Researcher: The target is a nuclear transport factor 2 family protein from Alcaligenaceae.

Target sequence: MMTTTSHFDCLEVVYGFFDALDTNAHDRALALFAEDGVWERQGKALEGHAAIKAALDARSPQRRTFHAILNPVVSLRGENQATVRFYLMAYEAHLDQDTPQPLAPIGIRRCEDRLVHDGQAWRIARKSSQAHLPAGR

Starting binder sequence: MDFSGFSDEFVEAMLEAANEIIAEYNNGELKASYQDTLEAIKAELKSVGFTEEQAESLIQQARNENI

This is the structural model for those sequences.
């Protein structure tokens, strides 16, 4: 069924981005964004491939991350638009530290990826999130 | 976490400042260790009047922004 195939394709974009990020496959992560895609992060909007690539390339090779994508819900809108809403739980390690640190999550964010189909593949038009846990101020 | 005694604007500015320092560390732009970076942020927040618990909450929120 075409709806089922599109649902899994959208999930693969979301999972694929974080897999690429967590393995430092920066070109693969970048390619998942539409050319005019927006990555909202740290209260800022990174608009387009040049800004997104600069942010990806800036990541320290001493920081290793793991992002768990939890409870995704895909909403298809017509044949070429979708949203994927999910929770994101992340872990990190700083490989240049002398003493191993206990593995503890950074926190949980509520996330939304807005996707568009460009005729060949689903791409991220906008990736956004807000803090979910721990409770803020 | 209760931030009584501070305006929302001031708390947000301090969160943004902490967020930027953590981002600089994660981008390899700082020479201090991660722990020293976090302790420096906490000390600065306490110096402007936040309690230990308030400073730790702001640091956790800033770390969350760097997920």
């Amino acid at each position: 069924m075409m709806t089922t195939t599109s649902h899994f394709d959208c999930l693969e974009v979301v999972y694929g981005f974080f897999d690429a990020l967590d393995t430092n496959a920066h070109d693969r992560a970048l390619a998942l964004f539409a050319e005019d895609g927006v990555w909202e992060r740290q209260g800022k909007a990174l608009e387009g491939h040049a800004a997104i690539k600069a942010a990806l390339d800036a990541r320290s090779p001493q920081r290793r991350t793991f992002h768990a994508i939890l409870n995704p819900v895909v909403s298809l809108r017509g044949e070429n638009q979708a949203t994927v809403r999910f929770y994101l739980m992340a872990y990190e390690a700083h490989l240049d530290q002398d003493t191993p640190q206990p593995l503890a999550p950074i926190g949980i964010r509520r996330c939304e990826d807005r996707l568009v189909h460009d005729g060949q593949a689903w791409r991220i038009a906008r990736k956004s999130s807000q803090a979910h846990l721990p409770a803020g101020r | 976490m209760d931030f009584s005694g501070f305006s929302d604007e001031f708390v947000e500015a301090m969160l943004e400042a902490a967020n930027e320092i953590i981002a600089e560390y994660n981008n390899g732009e700082l020479k201090a260790s991660y722990q020293d970076t976090l302790e420096a942020i906490k000390a600065e927040l306490k110096s402007v009047g936040f309690t230990e618990e308030q400073a730790e909450s702001l640091i956790q929120q800033a770390r969350n922004e760097n997920i």

Modeller: All structures and outcomes here are computed predictions, not laboratory measurements.

Researcher: What does F3I+Y34G do to the starting binder?

Modeller: It is predicted to impair binding greatly. Originally, binder F3 rests against target R137, while Y34, in helix 2, hydrogen-bonds to target E92 and lies against H94 and Q97. The variant cannot be placed reliably. Glycine removes the tyrosine side chain and may loosen the helix, though F3I could also contribute.

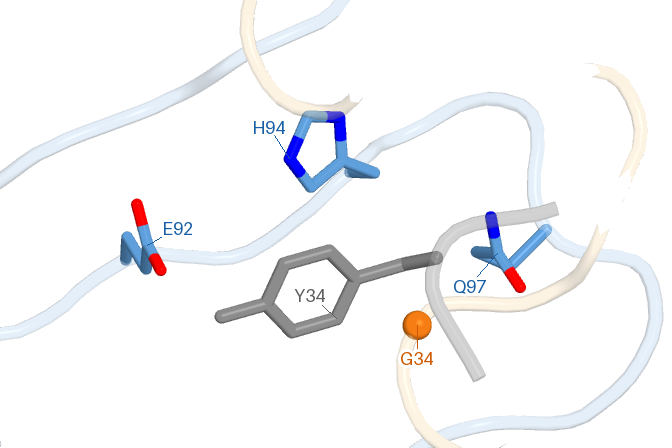
Y34G near target E92, H94 and Q97, with the old side chain gray, the new one orange and target residues blue. These views use one predicted model apiece and draw its polar contacts as dashes; the text follows the consensus of the predictions, so the two can differ.

Researcher: And Y34F+I67A?

Modeller: Predicted binding is about unchanged, so the parent sequence stays. Binder F34 loses the bond to target E92 but still meets H94 and Q97. At the binder's tail, A67 keeps a backbone bond to target H67 but gives up packing against L88, A90, I106, G107 and R109. Neither the hydroxyl nor the isoleucine seems essential here.

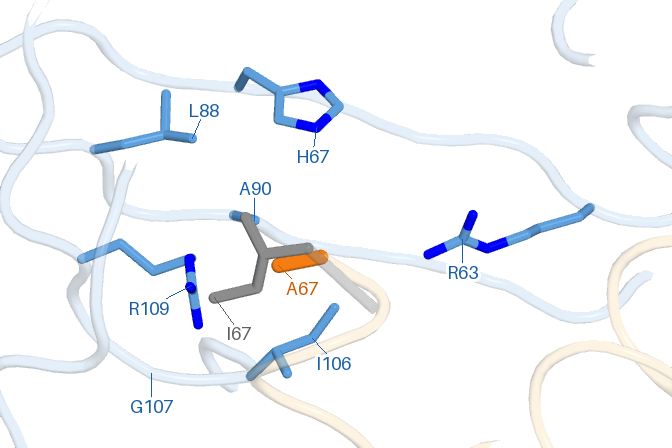
I67A beside target H67, L88, A90, I106 and R109.

Researcher: What about E12K+E20D, in helix 1?

Modeller: Modelled binding holds level, and neither is kept. Binder position 12 loses its salt bridge to target R137, while binder D20 forms one with target K44, which the glutamate only grazed. The loss and gain may offset each other.

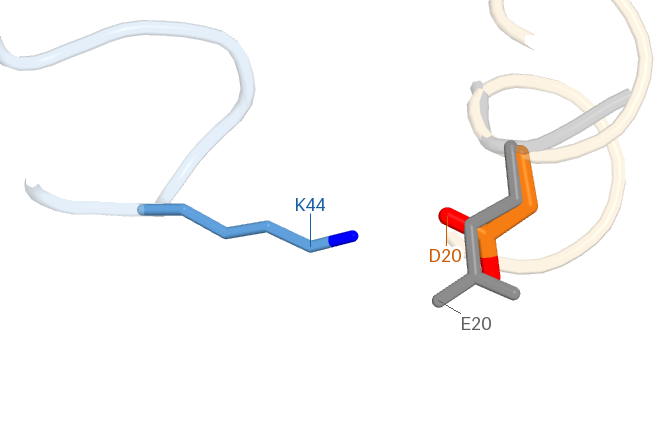
E20D beside target K44.

Researcher: How does M1R+R63L fare?

Modeller: The pair is predicted to impair binding, leaving the binder's placement uncertain. Binder M1 has no lasting target contact, but binder R63, in helix 3, pairs with target E92. Leucine cannot form that salt bridge, a plausible cause.

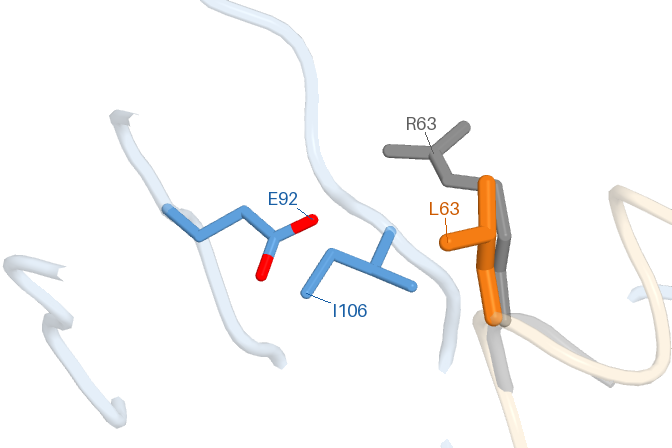
Binder R63L near target E92 and I106.

Researcher: And Y25F+R63H?

Modeller: These are also predicted to impair binding, with no dependable structure. Binder Y25 normally lies against target H94 and hydrogen-bonds to D96. Phenylalanine lacks the hydroxyl, and histidine is a shorter, mostly neutral partner for target E92. Either could be responsible.

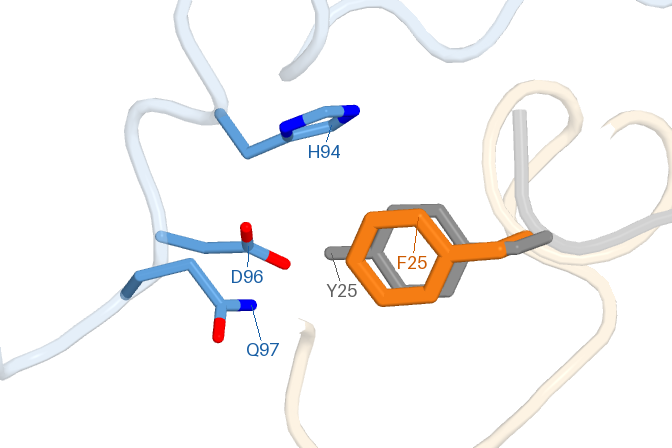
Y25F near target H94, D96 and Q97.

Researcher: What happens with F3L+N26S?

Modeller: Binding is predicted to be impaired. The mutations alter binder F3, against target R137, and binder N26, which leans on target R63 and bonds backbone to backbone with target S60. Serine may be too small for that packing, but the new contacts are too uncertain to tell.

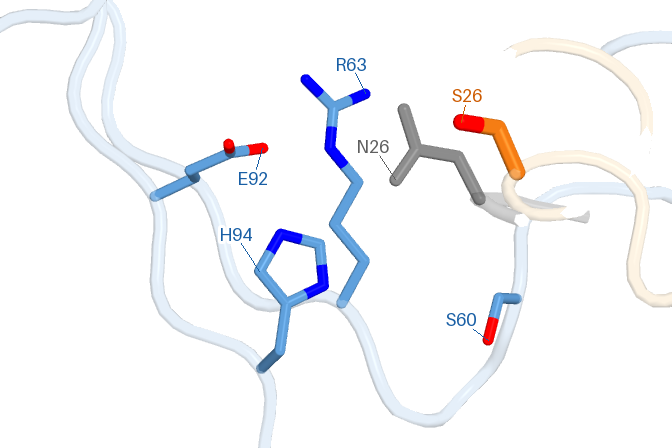
N26S near target S60, R63, E92 and H94.

Researcher: And F3L+G28A?

Modeller: That is predicted to impair binding severely, again without a trustworthy placement. Binder G28 only brushes target S60, so its contacts explain little. Since F3L is shared with the previous trial, G28A looks costlier than N26S, perhaps because this loop needs glycine's backbone freedom.

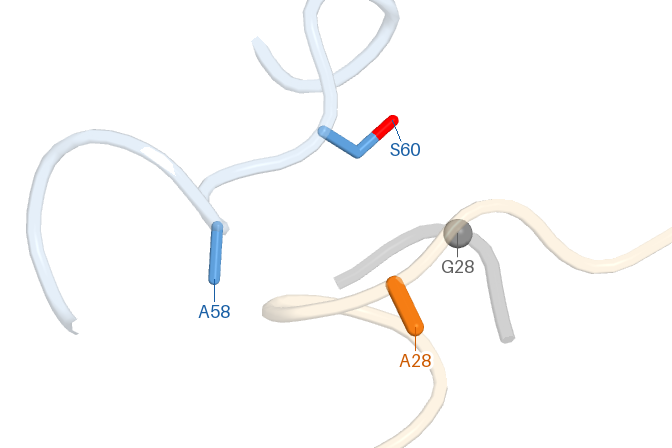
G28A near target A58 and S60.

Researcher: What does N26D+N64L give?

Modeller: It is predicted to impair binding. Binder D26 keeps the asparagine's contacts and adds a salt bridge to target R63. Binder L64 retains a backbone bond to target R109 but trades side-chain bonds to R109 and the L133 backbone for packing along I106, G107, R109 and A131. Binder I67 also slips from target L88 and G107. The lost bonds may matter, but neither mutation is isolated.

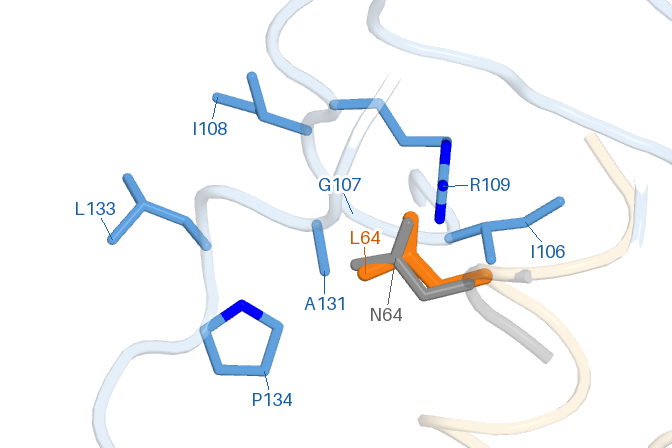
N64L among target I106, G107, R109, A131 and L133.

Researcher: Still from the starting binder, what about E12D+N19T?

Modeller: This is predicted to improve binding greatly, and it becomes the parent sequence. Binder D12 keeps the salt bridge to target R137 with a shorter side chain, and binder T19 settles against target Q42, which asparagine hardly reached. Target R137 loses binder F3 but gains a salt bridge from binder D8 and packing from L15, while binder R63 meets target I106. Helix 1 may fit more snugly, though the credit belongs to the pair.

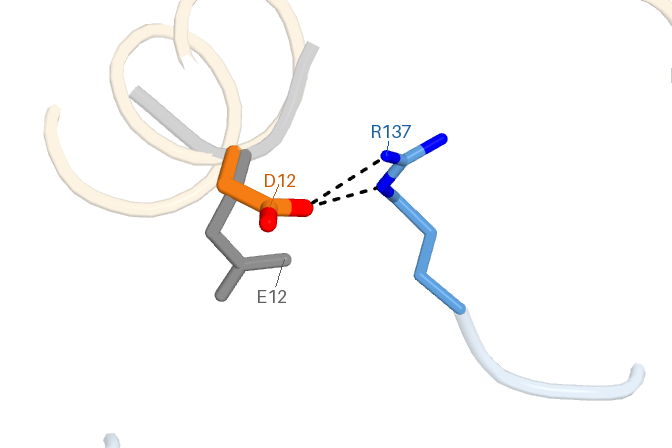
E12D beside target R137.

Researcher: On that parent sequence, what does N64L+I67F do?

Modeller: Predicted binding is much the same, so neither is carried forward. Binder L64 again exchanges side-chain hydrogen bonds for packing. Binder F67 still covers target A90 and I106 but leaves L88, G107 and R109 for T65, H67, Y91 and E92. This region seems to accept alternative hydrophobic arrangements.

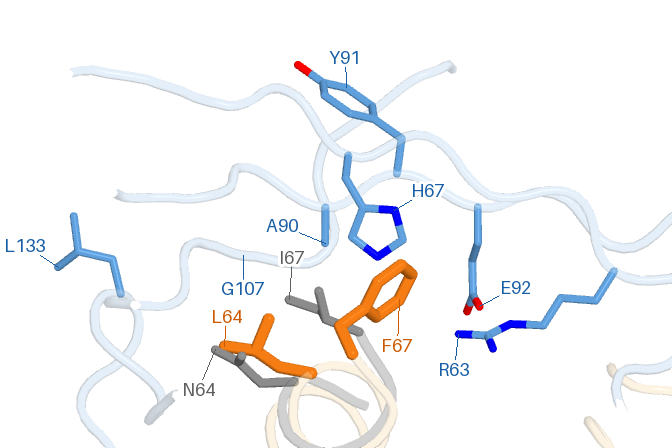
N64L+I67F near target H67, A90, Y91, E92, G107 and L133.

Researcher: And N26D+E65S?

Modeller: Together they are predicted to impair binding sharply. Binder S65 loses the glutamate's salt bridge to target R109, and binder N64 loses its side-chain bond to the same arginine. Binder D26 gains a salt bridge to target R63 but sits near the negative target E92. Both repulsion and a looser hold on target R109 may contribute.

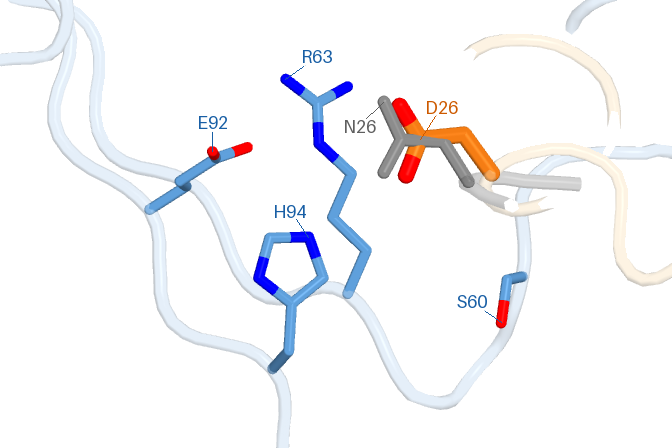
N26D near target S60, R63, E92 and H94.

Researcher: How about N26L+Y34Q?

Modeller: Predicted binding is heavily impaired. Binder L26 still touches target R63 but loses the backbone bond to S60. Binder Q34 only skims target E92 and H94, which tyrosine engaged. Binder Y25, R63 and N64 each lose an interaction too, suggesting a wider shift.

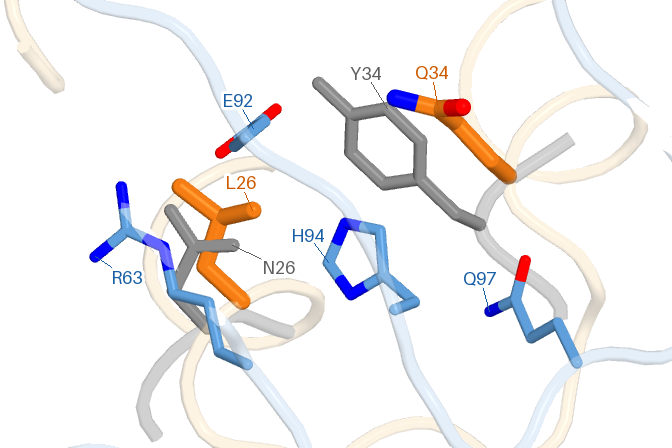
N26L+Y34Q near target R63, E92, H94 and Q97.

Researcher: What comes of D12W+N27Y?

Modeller: They are predicted to impair binding greatly. Binder W12 lies against target R137 without the aspartate's salt bridge, while binder Y27 meets target A58 as asparagine did. The lost charge may matter, but E12K was tolerated in an earlier pair, so the bulk of either ring is also suspect.

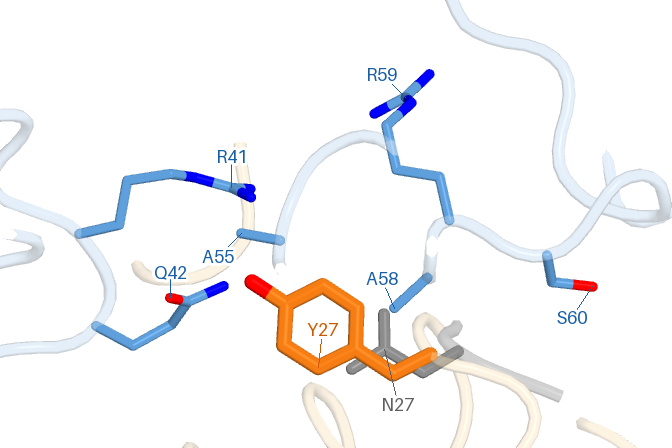
N27Y near target Q42, A58, R59 and S60.

Researcher: And L15A+R63H?

Modeller: This trial is predicted to impair binding. Binder A15 falls short of target R137, where leucine packed. Binder H63 scarcely reaches target E92 and I106, losing arginine's salt bridge and packing. Every replacement of binder R63 so far accompanies a setback, although always alongside another mutation.

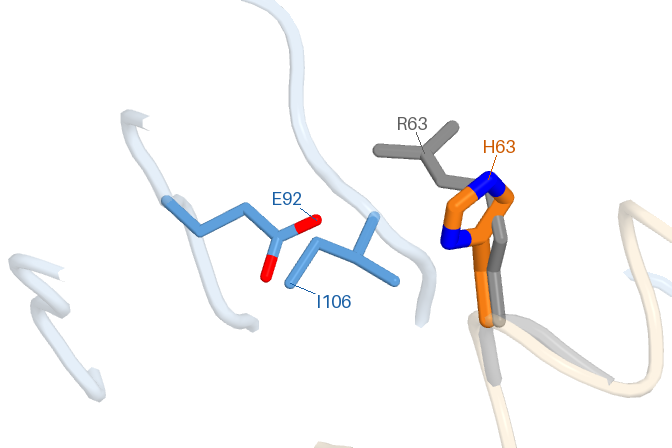
Binder R63H near target E92 and I106.

Researcher: What does A23H+E65Y do?

Modeller: It is predicted to impair binding severely. Binder H23 presses against target Q42, which alanine only grazed, and binder Y65 joins it there, giving up the salt bridge to target R109. Taken with the E65S trial, this suggests the negative charge matters more than added packing.

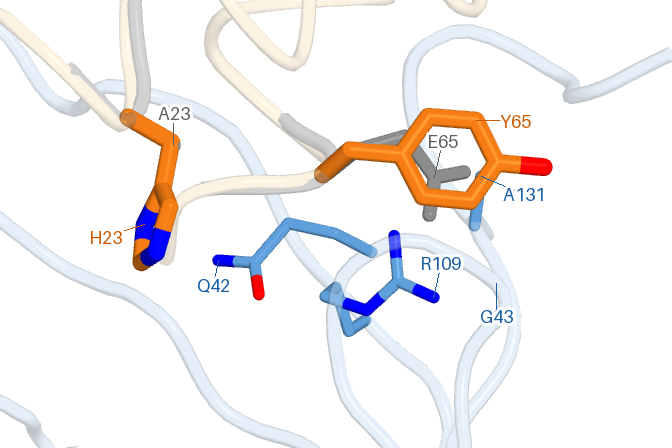
A23H+E65Y near target Q42, G43, R109 and A131.

Researcher: And E16Q+Q61M?

Modeller: These are predicted to improve binding, and both join the parent sequence. Binder E16 had no stable contact, whereas Q16 hydrogen-bonds to the backbone of target Q42, plausibly because an amide can donate a hydrogen bond. Binder M61 lies along target R137 as glutamine did, with a less polar side chain. Binder N66 loses its packing against target Q42. Either mutation could supply the gain.

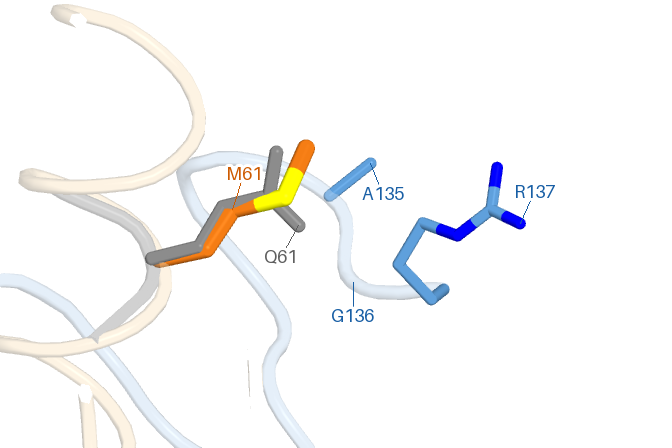
Q61M beside target A135, G136 and R137.

Researcher: From there, what about Y25D+M61K?

Modeller: The pair is predicted to impair binding. Binder D25 hardly meets target H94 and loses the bond to D96, which it might repel. Binder K61 adds a bond to the target G136 backbone but packs against target R137, a like charge, and binder L15 loses contact with that arginine. Either site could explain the decline.

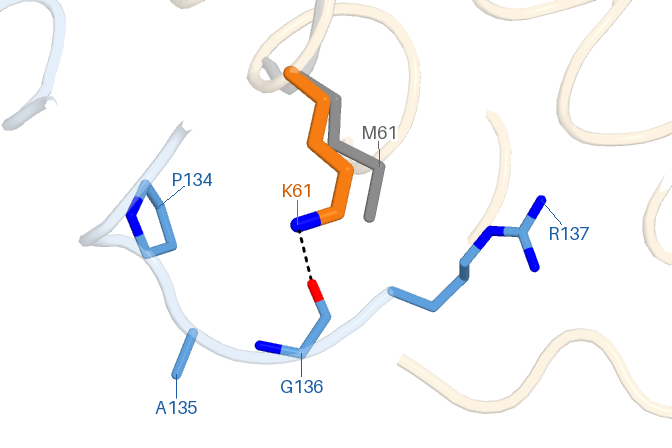
M61K beside target P134, A135, G136 and R137.

Researcher: Which design is best overall?

Modeller: The one carrying E12D+E16Q+N19T+Q61M, which is predicted to improve binding greatly over the start and has a confidently modelled interface.

Final sequence: MDFSGFSDEFVDAMLQAATEIIAEYNNGELKASYQDTLEAIKAELKSVGFTEEQAESLIQMARNENI

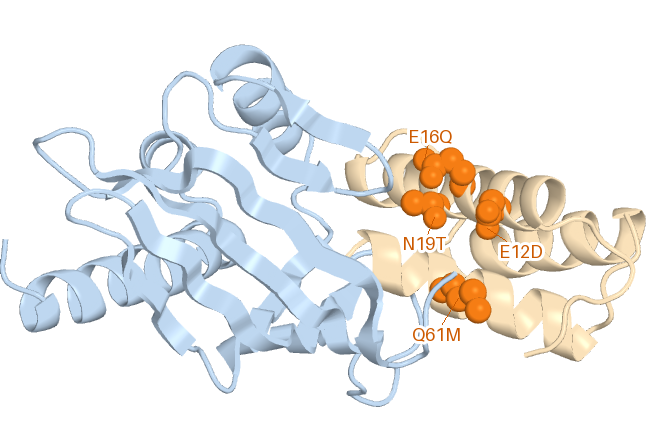
The final complex, with the target pale blue, the binder pale orange and side chains that differ from the start as orange spheres.

Researcher: What does this target want from a binder?

Modeller: The predictions favor matching its exposed charges, though paired mutations make each position's role an inference. Target R137 is met by the binder's acidic D8 and D12, with hydrophobic V11, L15 and M61 alongside. Target R109 appears to want an acid at binder position 65, and target E92 a long, positive arginine at binder position 63. Around target Q42, the favored binder has a neutral amide at 16 and a compact threonine at 19.

Aromatic rings at binder positions 25 and 34 suit target H94, with the hydroxyl at 34 apparently optional. Binder N26, N64 and N66 supply hydrogen bonds, many involving backbone atoms. Binder I67 covers the hydrophobic patch at target L88, A90 and I106, although alanine and phenylalanine are tolerated in the pairs tried.

The predictions disfavor combinations that strip those rings, remove the charge at binder 63 or 65, replace binder N26 or G28, or put bulky aromatics at binder 12 and 27. New contacts often fail to improve modelled binding when they come at the cost of existing salt bridges or hydrogen bonds.